Client: The target is 50S ribosomal protein L22 from Candidatus Legionella polyplacis.

Target sequence: MEVKVKLKNAPISAQKCKLIVNVIRNKTLSDSINILRFLPKKGARILLKMLESLISNAENNHNIDIDSLKISVIYVNDGIKFKRIVPRAKGRSNKIYKKFCHIVIKASDGGKVN

Starting nanobody, numbered sequentially: EVQLLESGGGLVQPGGSLRLSCAASGRISSALSVAWFRQAPGKERELVSEITRGGRIEYADSVKGRFTISRDNSKNTLYLQMNSLKPEDTAVYYCNAWYRSGDELEFYWGQGTLVTVSS

The two are predicted to dock like this:
Amino acid sequence: MEVKVKLKNAPISAQKCKLIVNVIRNKTLSDSINILRFLPKKGARILLKMLESLISNAENNHNIDIDSLKISVIYVNDGIKFKRIVPRAKGRSNKIYKKFCHIVIKASDGGKVN
Amino acid sequence: EVQLLESGGGLVQPGGSLRLSCAASGRISSALSVAWFRQAPGKERELVSEITRGGRIEYADSVKGRFTISRDNSKNTLYLQMNSLKPEDTAVYYCNAWYRSGDELEFYWGQGTLVTVSS
Repeated sequence: MEVKVKLKNAPISAQKCKLIVNVIRNKTLSDSINILRFLPKKGARILLKMLESLISNAENNHNIDIDSLKISVIYVNDGIKFKRIVPRAKGRSNKIYKKFCHIVIKASDGGKVN
Repeated sequence: EVQLLESGGGLVQPGGSLRLSCAASGRISSALSVAWFRQAPGKERELVSEITRGGRIEYADSVKGRFTISRDNSKNTLYLQMNSLKPEDTAVYYCNAWYRSGDELEFYWGQGTLVTVSS
């Protein structure tokens, strides 16, 4: 059995997100949640919310044993880049870039996936 | 498509109280979680309190016993009652909500309301 969650335009750069993803790749959902709860990074909470959504989906819609779930796929793609213009003295504006990413997580219990 | 609007911030003396409100344009009862965050000047945004899946409520250690999160589904509003305020509580307070639509997870932030605790 496989459960999936995706998040478009997460408010973290793909680069920063990938660093955290590498910590939880190929771990059980439970281990990953424990790791993320103790990381004081913005990206850790984002990923934690995604894992909690996977658990809710597995419990409610698929009747899957959540203790058997392991992260099988995690990938992060660049999202939009938001330009923010900050007014300055003398009529000039500075541009500040805010980067986003798209995240997909799949977890499976090791059952057959064709 | 969900808009969140915070209100109730202001200037208050240490030991005082404030109640923040977050009005939502989408149904707050269908959210996976609803939360309050805060961001002090020069610091990162931090979780203050959250109503999570199944109605569980969590608080940051720094606010336990002083802050109370609640929601009113009929008014589509999230609240934060803040008592025994300290200067350390000075921050912009943001409302946050997470929604699931099928496989897709969505999140929304309000624009924030400023709370200043100063004598």

Consultant: Every structure and every effect on binding discussed here is computed, not measured.

Client: What do W98Q and D103E, both in the binder's CDR3, do together?

Consultant: Predicted binding is far weaker. In the starting design, W98 rests against target L7 and K49, while D103 touches target K4 and forms a backbone-to-backbone hydrogen bond with target K6. The variant has no reliable pose. Losing the broad tryptophan ring is a plausible cause, but the paired substitutions cannot be judged separately. The start remains the incumbent, the design to beat.

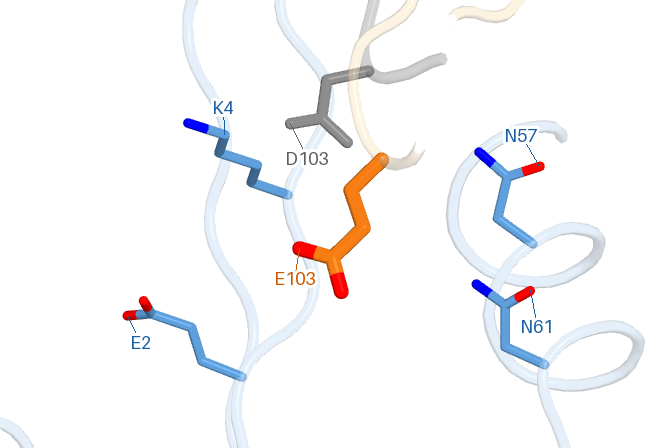
D103E near target E2, K4, N57 and N61, with the old side chain gray, the new one orange and target residues blue. The close-ups each come from a single predicted structure, whose polar contacts are dashed; a bond that most other predictions lack is treated as absent in the text.

Client: How about R53K in CDR2?

Consultant: It gives much weaker predicted binding and is dropped. R53 lies against target S56, on a helix, whereas with lysine the binder cannot be placed with confidence. Both residues are positive, which suggests that shape or hydrogen-bonding geometry matters here beyond charge.

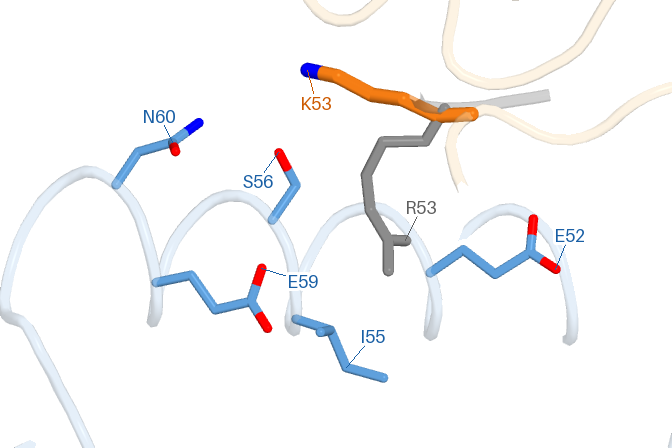
R53K beside target E52, I55, S56, E59 and N60.

Client: And W98Q with F107I, also in CDR3?

Consultant: Predicted binding falls sharply, so the incumbent stays. Both original rings contact target L7, with W98 also reaching target K49 and F107 reaching target P11. The new contacts are uncertain, but removing both rings probably strips away much of the cover on this hydrophobic patch.

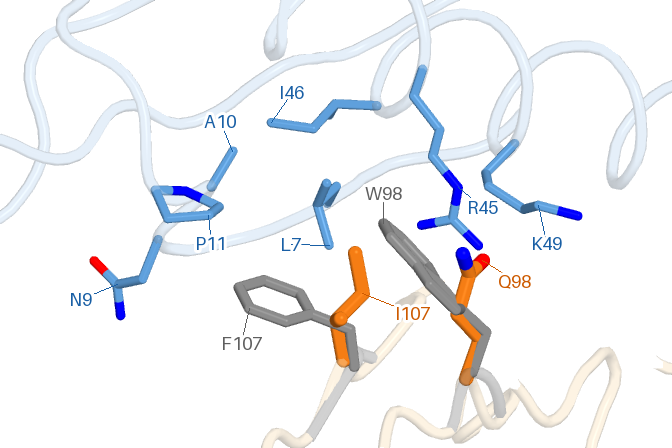
W98Q and F107I, overlaid on the incumbent's pose, near target L7, P11, I46 and K49.

Client: What happens with N96F, at the base of CDR3?

Consultant: This variant is predicted to bind far more weakly and is set aside. N96 only grazes target R45, and phenylalanine yields no dependable arrangement of the complex. A bulky nonpolar ring may fit poorly where a small amide sits.

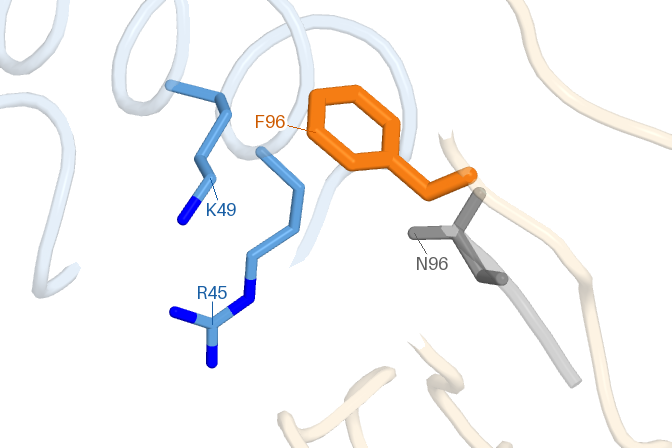
N96F near target R45 and K49.

Client: What about S33T in CDR1?

Consultant: Predicted binding is much weaker, and serine stays. S33 just brushes target K49, and the threonine variant has no trustworthy pose. The extra methyl group might crowd the site, though so faint a contact does not explain so large a loss.

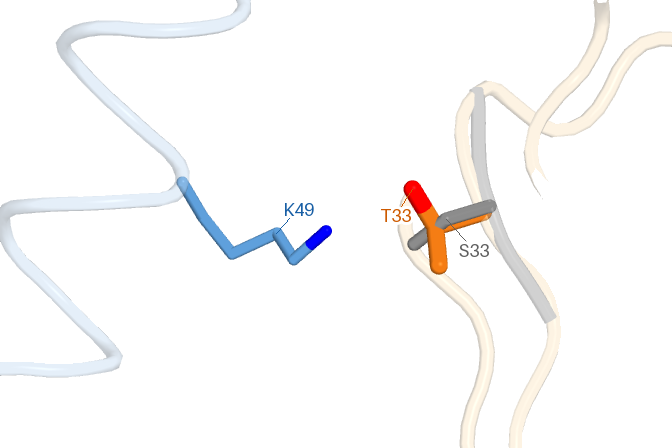
S33T, overlaid on the incumbent's pose, beside target K49.

Client: How does E106Y in CDR3 fare?

Consultant: Predicted binding is stronger, making this the new incumbent. Neither glutamate nor tyrosine keeps a consistent contact with the target, but elsewhere in the loop binder R100 gains a hydrogen bond to target N57. The benefit may therefore be indirect, with the exchange of a charge for a ring altering how CDR3 sits.

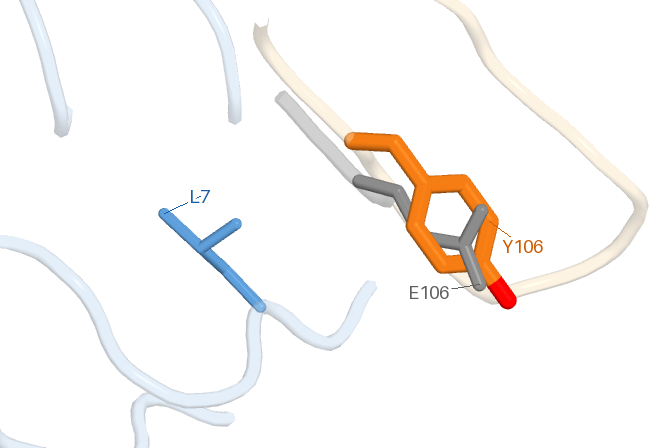
E106Y with target L7 nearby.

Client: With Y106 in place, what does G102H do?

Consultant: It weakens predicted binding greatly and is not kept. G102, in CDR3, makes only glancing contact with target N57, and histidine leaves the binder's placement unresolved. Glycine allows backbone angles that other residues disfavor, so the loop may need it in order to turn.

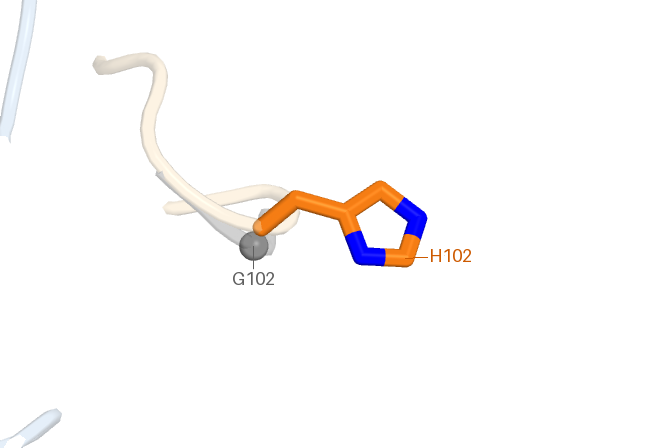
G102H, with no target residue close enough to be drawn.

Client: And D103G, next door?

Consultant: Far weaker binding is predicted, so the incumbent holds. D103 pairs its backbone with that of target K6, while the glycine variant settles into no convincing pose. Glycine could in principle make the same hydrogen bond, but its flexibility may leave this stretch less ready to pair with the target strand.

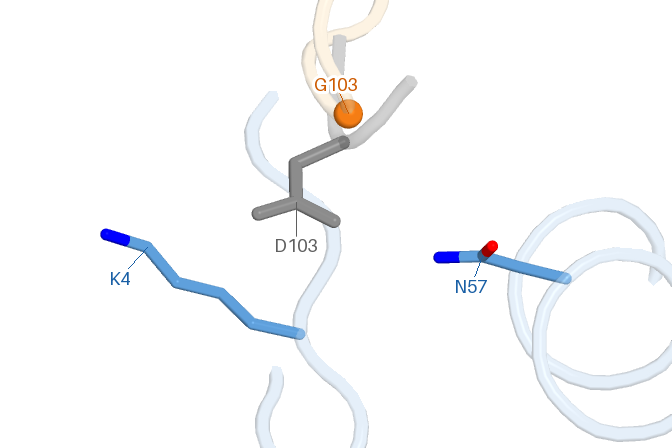
D103G near target K4 and N57.

Client: What comes of combining R100N and D103E in CDR3?

Consultant: The pair strengthens predicted binding, and both substitutions carry forward. R100 lies along target S53, S56 and N57, hydrogen-bonding to the last, whereas the shorter N100 hydrogen-bonds to target S53. E103 keeps the backbone bond to target K6 and adds packing and a salt bridge with target K4, although binder E104 loses its salt bridge to target K8.

Glutamate's extra reach plausibly suits that K4 contact, but neither substitution can take the credit alone. Since E103 is tolerated here, W98Q looks the likelier problem in the first variant.

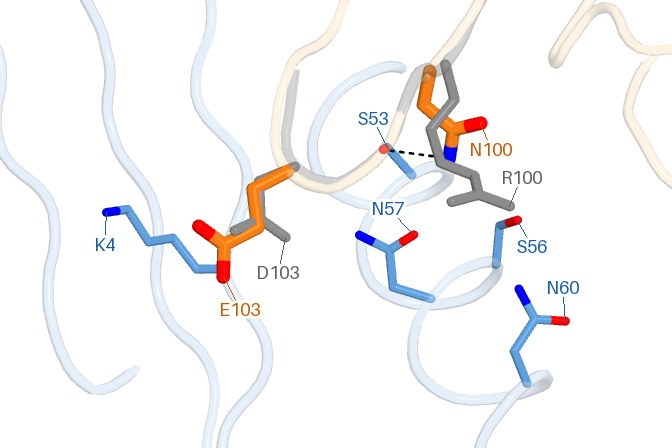
R100N and D103E among target K4, S53, S56, N57 and N60.

Client: What if position 100 changes again, with N100Y?

Consultant: Predicted binding becomes much weaker, and N100 is retained. Tyrosine trades the hydrogen bond with target S53 for bonds to target N57 and the backbone of target K4, and it presses against target V5, S53 and N57. Meanwhile, binder G102 loses its backbone hydrogen bond to target N57. The ring may be winning its contacts at the expense of the loop's fit, so a residue that touches more need not make a better design.

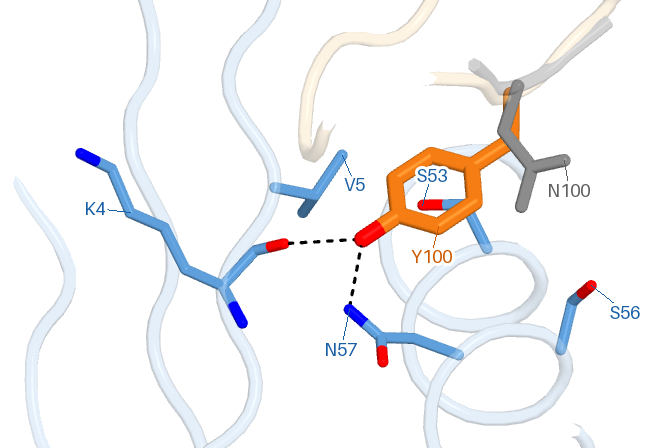
N100Y beside target K4, V5, S53, S56 and N57.

Client: How do W98L and E103N do together?

Consultant: They leave predicted binding far weaker, and neither is adopted. W98 spans target L7, I46 and K49, but leucine reaches only K49. N103 preserves the backbone bond to target K6 while giving up the packing and salt bridge with target K4.

The whole binder also shifts. Its L32 leaves target E52 and S53, and its framework F37 leaves target R45. New salt bridges join binder E44 to target K16 and binder E58 to target R45, and binder R45 gains a backbone hydrogen bond to target K42. These polar links apparently cannot replace what is lost, though the blame cannot be divided between the substitutions.

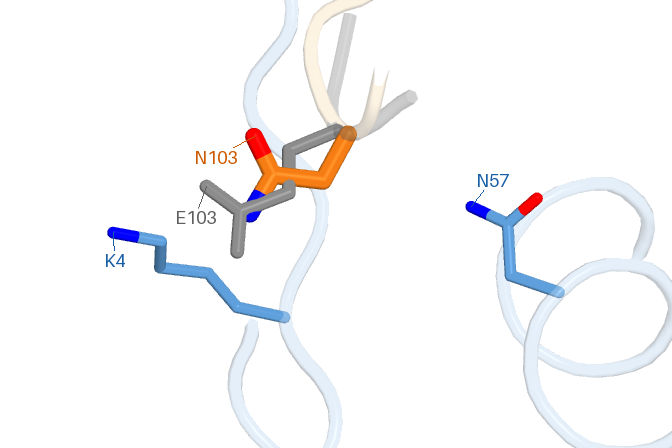
E103N near target K4 and N57.

Client: What about S33F in CDR1 with R53N in CDR2?

Consultant: The incumbent stays, as predicted binding is a great deal weaker. F33 keeps serine's contact with target K49 and adds target E52. However, R53 forms a salt bridge with target E59 in the incumbent, and N53 finds no lasting partner. Binder L32 also loses target E52, binder W98 loses target I46, and binder N96 loses its hydrogen bond to target R45, while binder E104 regains its bridge to target K8. Phenylalanine may displace its neighbors, asparagine may be too short, or both.

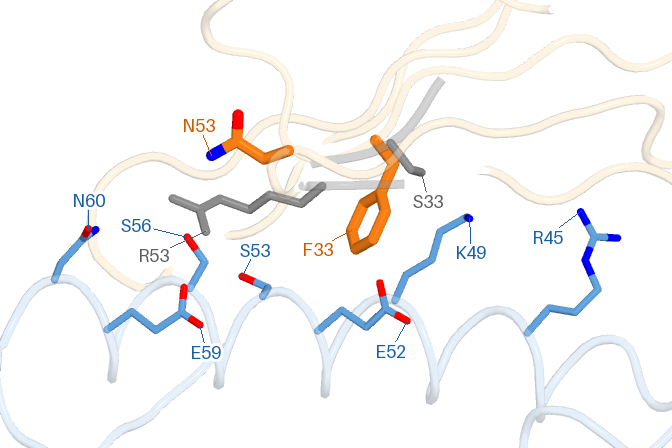
S33F and R53N near target R45, K49, E52, S56 and E59.

Client: And N96W?

Consultant: Binding is predicted to be far weaker, so asparagine remains. N96 hydrogen-bonds to target R45 in the incumbent, and with tryptophan no credible pose emerges. Taken with N96F, this suggests a site suited to a small polar group, with little room for a ring.

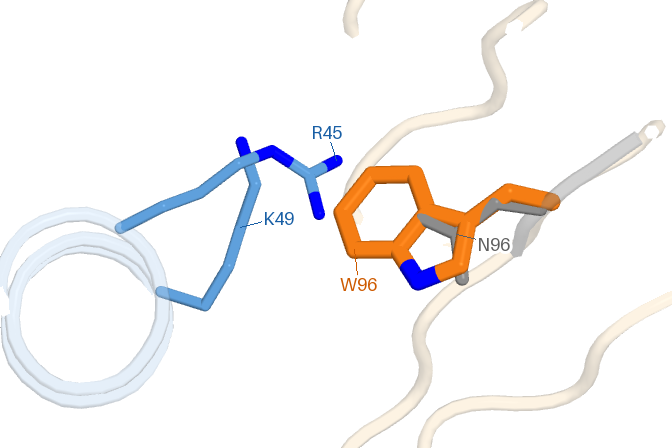
N96W, overlaid on the incumbent's pose, near target R45 and K49.

Client: What does R53Y do?

Consultant: It gives stronger predicted binding and becomes the incumbent. Arginine's salt bridge to target E59 gives way to a hydrogen bond with the same residue, and the tyrosine lies across target E52, I55, S56 and E59. A flat ring with a polar tip seems to suit this helix face, covering its surface while still engaging the glutamate. Arginine also has a flat end, which lysine lacks, and that may bear on the R53K result.

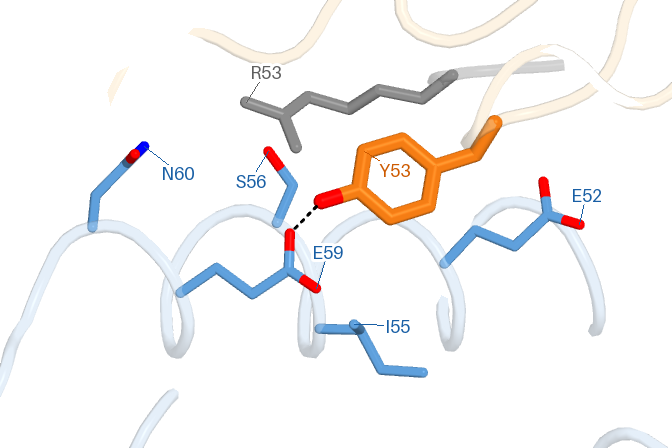
R53Y beside target E52, I55, S56, E59 and N60.

Client: How about L105R in CDR3?

Consultant: Predicted binding weakens drastically, and leucine is kept. L105 nestles against target V5, K49 and M50 while its backbone bonds to that of target K6. The arginine variant cannot be positioned reliably. A positive charge is probably unwelcome in a largely hydrophobic site bordered by lysine.

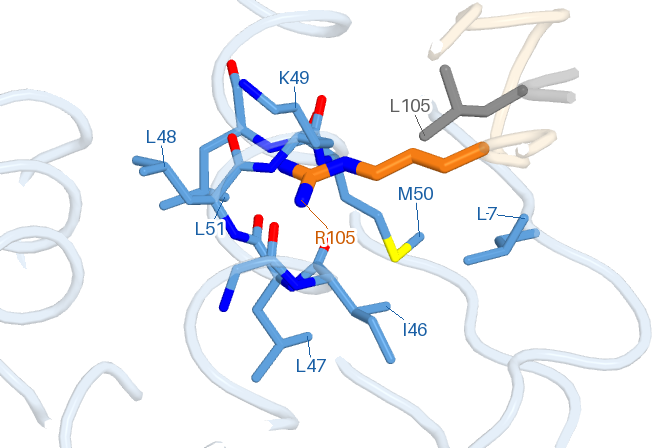
L105R, overlaid on the incumbent's pose, near target L7, I46, K49 and M50.

Client: And Y53T together with F107I?

Consultant: Predicted binding is weaker, though less severely, and the incumbent is unchanged. T53 merely skims target E52, giving up tyrosine's broad contact and its bond to target E59. I107 still meets target L7 but no longer P11. Binder L105 gains contact with target S53, yet hydrogen bonds disappear between binder N96 and target R45, and from binder N100 and G102 to target N57. Both smaller side chains cover less of the target, so either could contribute.

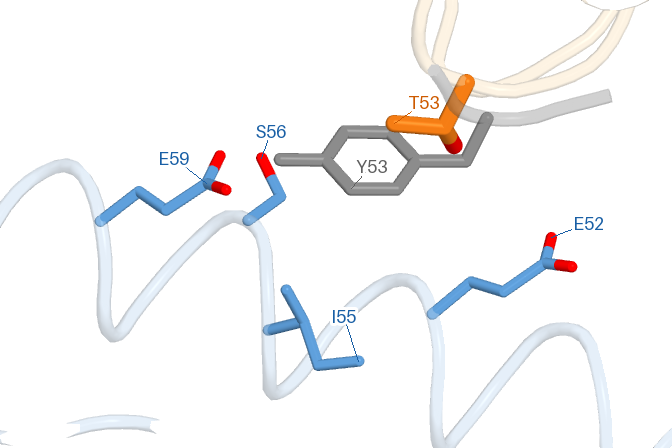
Y53T near target E52, I55, S56 and E59.

Client: Which design ranks highest overall?

Consultant: The one carrying R53Y, R100N, D103E and E106Y. Its predicted binding is far stronger than the start's, and its interface is modelled with confidence.

Final sequence: EVQLLESGGGLVQPGGSLRLSCAASGRISSALSVAWFRQAPGKERELVSEITYGGRIEYADSVKGRFTISRDNSKNTLYLQMNSLKPEDTAVYYCNAWYNSGEELYFYWGQGTLVTVSS

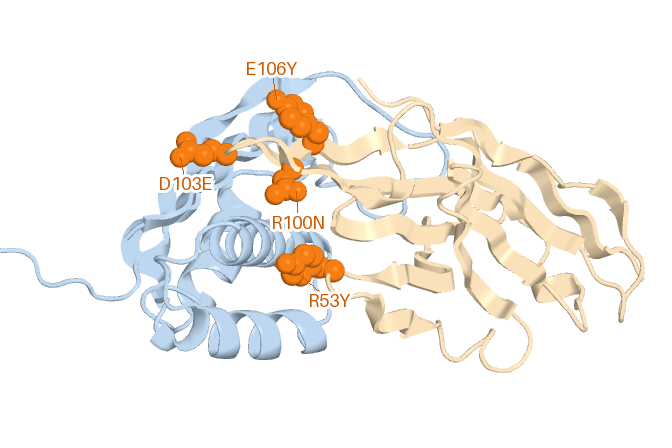
The whole final complex, with the target pale blue, the binder pale orange and side chains that differ from the start as orange spheres.

Client: So what does this target want from a binder?

Consultant: The predictions favor a hydrophobic center in CDR3, with W98 over target L7, I46 and K49, L105 against target V5, K49 and M50, and F107 on target L7 and P11. The backbones of binder residues 103 and 105 pair with target K6. Glycine is favored at 102, and N100 with E103 as a pair. In the final model, N100 and G102 hydrogen-bond to target N57, and E103 touches target K4, though without the earlier salt bridge. Tyrosine is preferred to glutamate at 106, apparently for indirect reasons.

Along the target helix, the predictions favor tyrosine at binder position 53, reaching target E59, and small polar residues at 33 and 96, beside target K49 and R45. Binder L32 and F37 add packing, and binder E50 forms salt bridges with target R45 and K49, as binder E58 does with target R37, although no variant tests these positions.

The changes to avoid, by these predictions, are extra bulk at 33, 96 or 102, tyrosine at 100, glycine at 103, lysine at 53 and arginine at 105. Smaller side chains at 53, 98 and 107 also look unfavorable, with the caution that this evidence comes from paired substitutions.